Target, a bacterial DUF1553 domain-containing protein: MREGGPTPEDRIVFAFRIATARRPDSHELAVLVKAFRKRLEAYRRDADAAQNLVSVGEAPRDSSLDVVELAAYTIVANIILNLDETITKS

Starting design, a 78-residue minibinder: SNYYKFLIAILKILEKLLKILEKSHKKVKKLVKKNPKHRRILIIIIFYLLIAIDTTDVLIDLIKGPIKEVAEEEENNQ

The site is mostly helical. The binder's second helix lies across a hydrophobic strip of the target that includes Val31, Leu53, Val56, Ile75, Ile79 and Leu83, bordered by the charged Lys34, Lys38 and Arg39 and the polar Asn52, Asn78 and Asn82. All structures and effects on binding described here are computed estimates, and none has been measured.

## Design 1: Phe47 and Leu62

With Phe47 to Leu and Leu62 to Ala, the binder's predicted hold on the target is far weaker. Originally, Phe47 rests on the target's Leu53, Thr74 and Ile75, and Leu62 on its Glu28 and Val31. The variant has no reliable pose. Both swaps remove hydrophobic surface, but their effects cannot be separated.

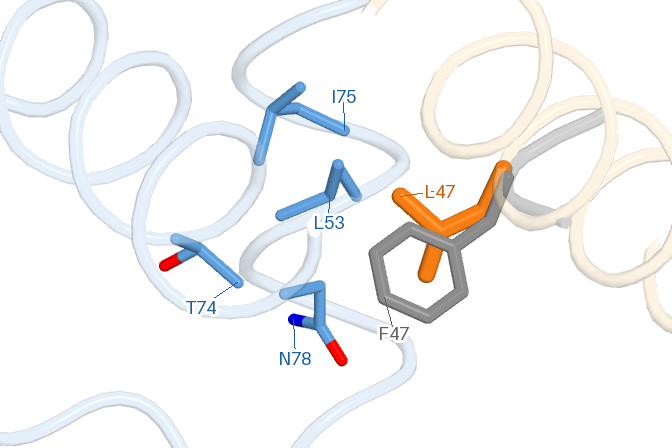
Phe47 to Leu, overlaid on the earlier pose near target Leu53, Thr74 and Ile75, with the old side chain gray, the new one orange and target residues blue. In every panel, a dashed line is a polar contact in that particular model; only those that persist from model to model count as bonds in the text.

## Design 2: Lys29, Ile43 and Asp54

If the binder acquires Lys29 to Ala, Ile43 to Val and Asp54 to Asn, the complex is expected to be less stable. The swaps remove the charges that pair with target Asp46 and Arg39, and shorten a side chain touching target Asn52 and Val56. Any of these could matter, and no dependable pose emerges.

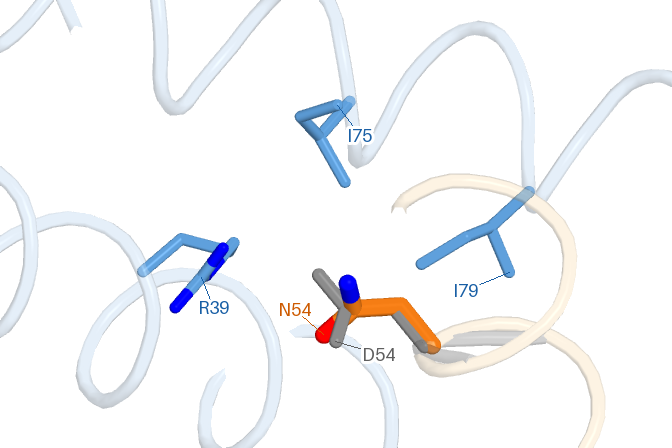
Asp54 to Asn, with target Arg39, Ile75 and Ile79.

## Design 3: Ile44 and Val58

Predicted binding by the variant with Ile44 to Tyr and Val58 to Phe trails the starting design badly. Ile44 normally touches target Val56, while Val58 nestles among target Val31, Ile79 and Leu83. An aromatic ring may crowd either spot, though the new placement is too uncertain to tell.

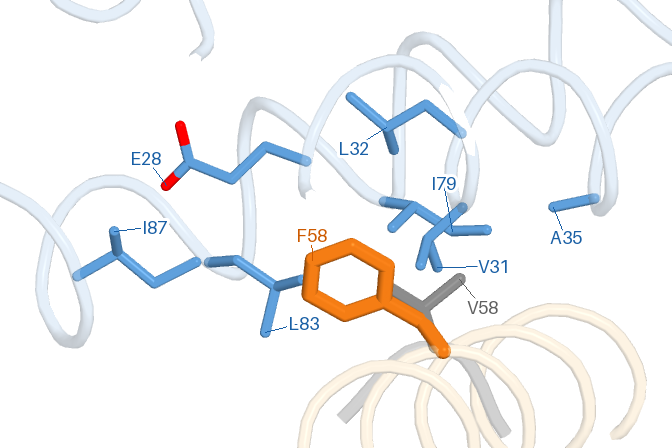
Val58 to Phe, with target Val31, Ile79 and Leu83.

## Design 4: Lys29 and Val58

With Lys29 to Trp and Val58 to Ala, the binder likely ranks far below the starting design, and its pose is unresolved. Tryptophan cannot form the salt bridge to target Asp46, and alanine may underfill the hollow that valine occupies. The starting design remains the working design.

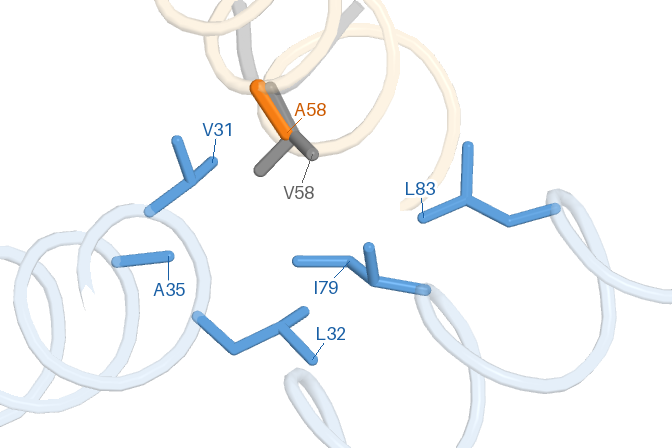
Val58 to Ala, with target Val31, Ile79 and Leu83.

## Design 5: Leu50

Leu50 to Thr yields a binder predicted to grip more firmly. Leucine only grazes the target's Arg39, Tyr43 and Ile75, whereas threonine settles against Arg39 and Ile75. A small, partly polar side chain seems to suit this boundary between charged and hydrophobic surface. Binder Val58 also gains target Leu32, while binder Phe47 loses Thr74. The swap is kept.

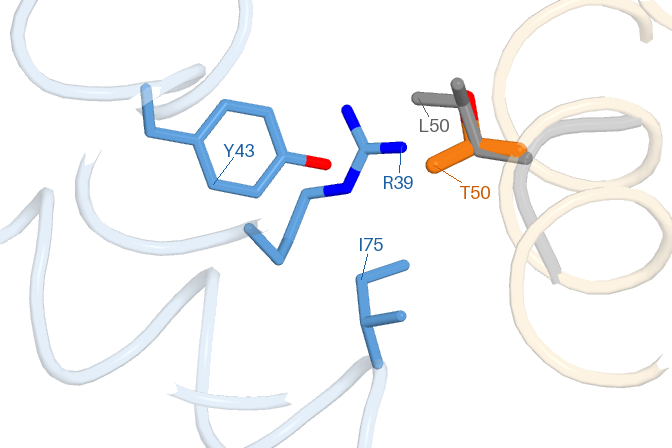
Leu50 to Thr, with target Arg39, Tyr43 and Ile75.

## Design 6: Leu59

In the Leu59 to Arg variant, the modelled hold is stronger. Arginine preserves leucine's packing on target Leu83 and adds a hydrogen bond to the backbone of target Asn82, which binder Thr55 now packs against too. A long carbon chain with a polar tip can serve both roles, plausibly explaining the gain. Arg59 joins the working design.

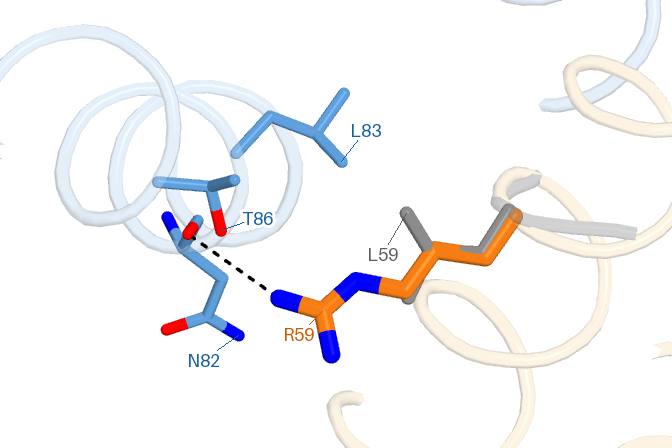
Leu59 to Arg, with target Asn82, Leu83 and Thr86.

## Design 7: Ile41 and Ile63

Given Ile41 to Lys and Ile63 to Thr, the complex is predicted to be less stable. Neither position steadily touches the target before or after, so the contacts offer no explanation. Both isoleucines stay.

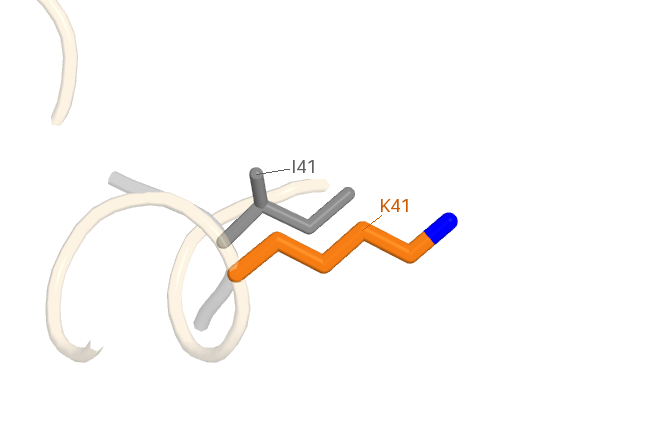
Ile41 to Lys, with no target residue close enough to draw.

## Design 8: Ser24

Computed binding by the Ser24 to Glu variant resembles that of the working design. Neither side chain engages the target from this spot on the first helix, and the swap is not kept.

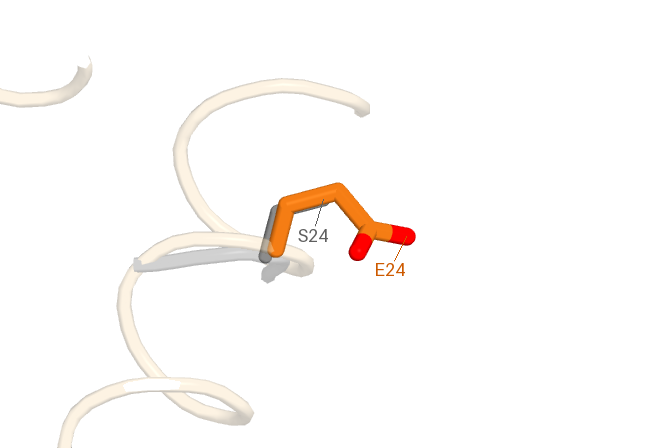
Ser24 to Glu, with no target residue close enough to draw.

## Design 9: Asp54 and Asp61

With Asp54 to Glu and Asp61 to Glu, the binder likely ranks below the working design. Glu54 retains the salt bridge to target Arg39 and adds one to Lys38, but Glu61 loses the bridge to target Lys34. Binder Thr50 slips off Arg39, and binder Phe47 trades target Ile75 for Val56. The charges are unchanged, so the extra length probably disturbs the fit.

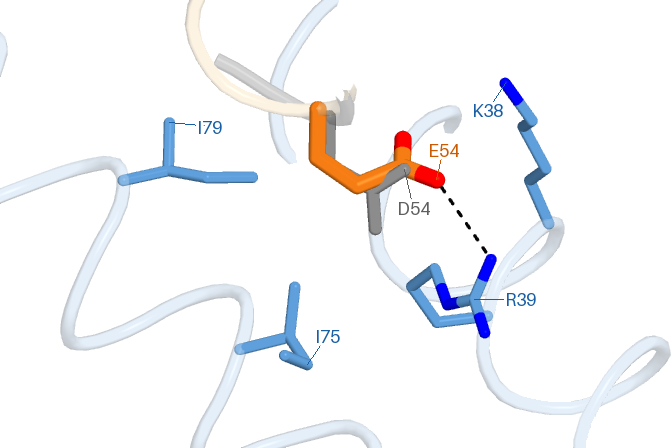
Asp54 to Glu, with target Lys38, Arg39, Ile75 and Ile79.

## Design 10: Ile51, Asp54 and Arg59

Combining Ile51 to His, Asp54 to Gln and Arg59 to Gln yields a far looser predicted grip, with no trustworthy pose. The replaced residues supply packing on target Asn78, the salt bridge to target Arg39 and the backbone bond to target Asn82. No single swap can be blamed.

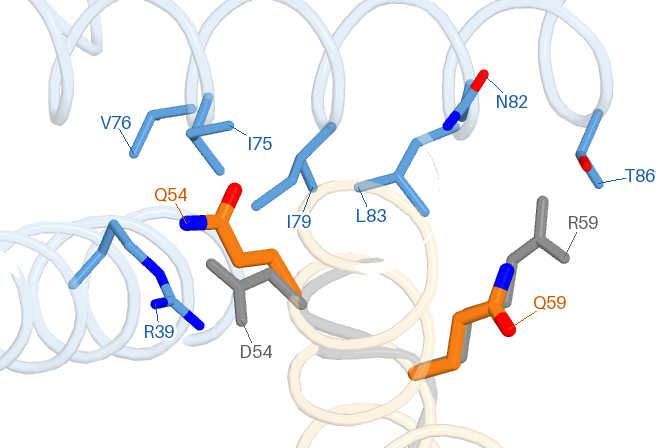
Arg59 to Gln and Asp54 to Gln, overlaid on the earlier pose near target Arg39, Ile79, Asn82 and Leu83.

## Design 11: Glu15

In the Glu15 to Gln variant, the predicted hold is essentially unchanged. This first-helix position has no lasting target contact with or without its charge, and Glu15 stays.

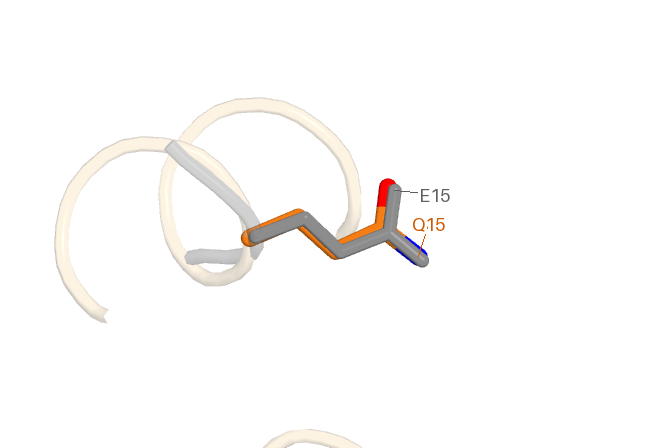
Glu15 to Gln, with no target residue close enough to draw.

## Design 12: the binder's Arg39

If the binder's own Arg39 is swapped to Glu, the complex is expected to be about as stable as before. A hydrogen bond to target Asn52 disappears with nothing in its place, suggesting that it contributes little. The working design keeps arginine.

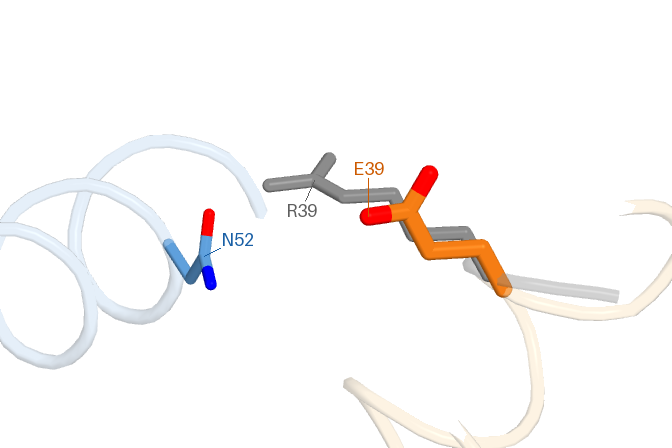
Binder Arg39 to Glu, with target Asn52.

## Design 13: Phe47 and Ala71

Predicted binding with Phe47 to Asn and Ala71 to Lys surpasses that of the working design. Asn47 still touches target Leu53 and hydrogen-bonds to the backbone of target Asn52, while binder Ile51 takes over the ring's contact with target Ile75. Position 71 makes no steady contact either way, so Asn47 is the likelier cause, although it is not tested alone. Both swaps carry forward.

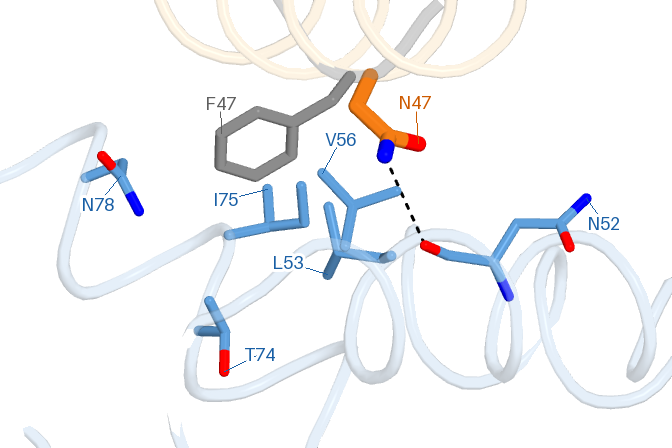
Phe47 to Asn, with target Asn52, Leu53 and Ile75.

## Design 14: Asp54

With Asp54 to Tyr, the binder likely ranks far below the working design. Tyrosine still packs on target Ile75 and Ile79 and lies against Arg39, but the salt bridge to that arginine becomes a hydrogen bond. Binder Lys29, Ile43 and Thr50 lose their contacts with target Asp46, Asn52 and Arg39, respectively. Lost charge and added bulk probably both contribute.

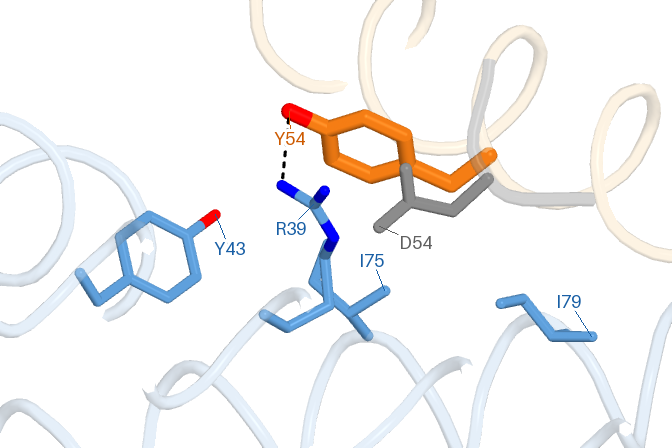
Asp54 to Tyr, with target Arg39, Tyr43, Ile75 and Ile79.

## Design 15: Val58

Val58 to Trp yields a binder predicted to grip far less firmly, and it cannot be placed reliably. Valine fits among target Val31, Leu32, Ile79 and Leu83, where tryptophan is presumably too large. Together with the Phe and Ala variants, this suggests a hollow sized for something close to valine.

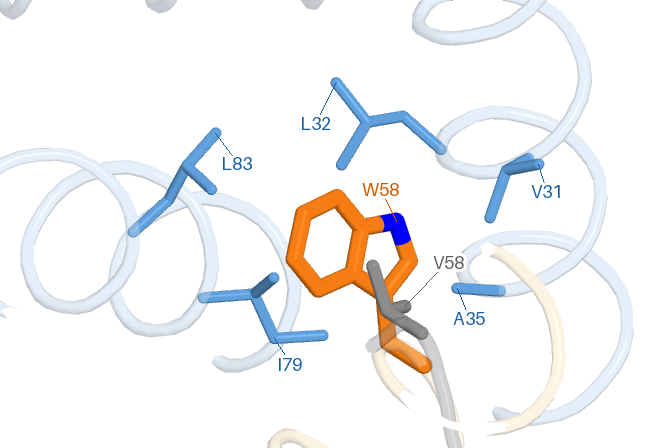
Val58 to Trp, with target Val31, Leu32, Ile79 and Leu83.

## Design 16: Ile44, Tyr48 and Pro66

With Ile44 to Arg, Tyr48 to Arg and Pro66 to Lys, the modelled hold is stronger. Arg44 packs on target Val56 as isoleucine does, and the other positions have no steady contact before or after, so the contacts leave the gain unexplained. Replacing a proline might steady the helix, but no swap is isolated. All three are kept.

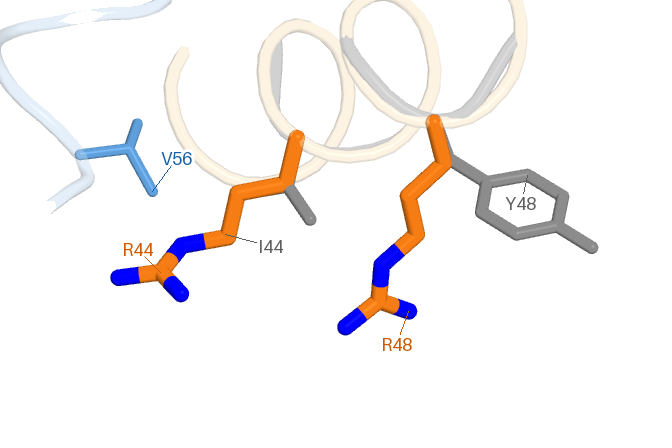
Ile44 to Arg and Tyr48 to Arg, with target Val56.

## Design 17: Asp54

With Asp54 to Glu on its own, the complex is expected to be less stable. The salt bridge to target Arg39 and the packing on target Ile75 and Ile79 survive, yet binder Thr50 again loses Arg39 and binder Arg44 leaves target Val56. Even with the charge preserved, a longer side chain seems to unsettle its neighbours. Asp54 stays.

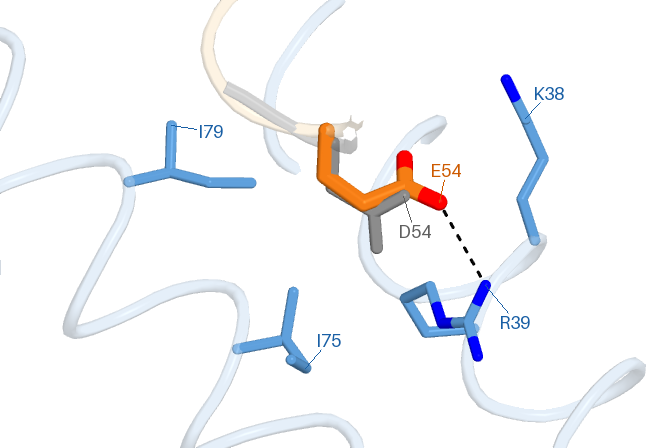
Asp54 to Glu, with target Lys38, Arg39, Ile75 and Ile79.

## The final design and its site

Design 16 is the best overall, with a confidently modelled interface and far stronger predicted binding than the start: SNYYKFLIAILKILEKLLKILEKSHKKVKKLVKKNPKHRRILIRIINRLTIAIDTTDVRIDLIKGKIKEVKEEEENNQ

It carries Ile44 to Arg, Phe47 to Asn, Tyr48 to Arg, Leu50 to Thr, Leu59 to Arg, Pro66 to Lys and Ala71 to Lys.

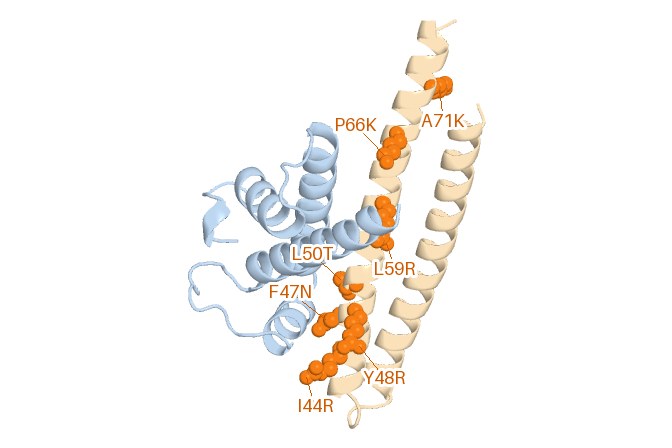
The final complex, with the target pale blue, the binder pale orange and side chains that differ from the start as orange spheres.

The predictions favor a helix with compact side chains at the centre of its binding face. Binder position 54 wants aspartate, short and negative, against target Arg39, and position 58 wants valine in the hydrophobic hollow. Threonine suits position 50. Ile51 and Leu62 cover further hydrophobic surface, and Asp57 and Asp61 pair with target Lys38 and Lys34, though none of these is tested alone.

Around that centre, the predictions favor side chains that both pack and hydrogen-bond. Arg59 ends up bonding to the target's Asn82 backbone and Thr86, Thr55 meets Asn82, and Asn47, with less direct support, reaches the target's Asn52 backbone.

The clearest things to avoid are bulk at 58 and a longer or uncharged residue at 54. Shrinking 58 or 62 and making 41 and 63 polar also accompany weaker predicted binding, but only in combined swaps.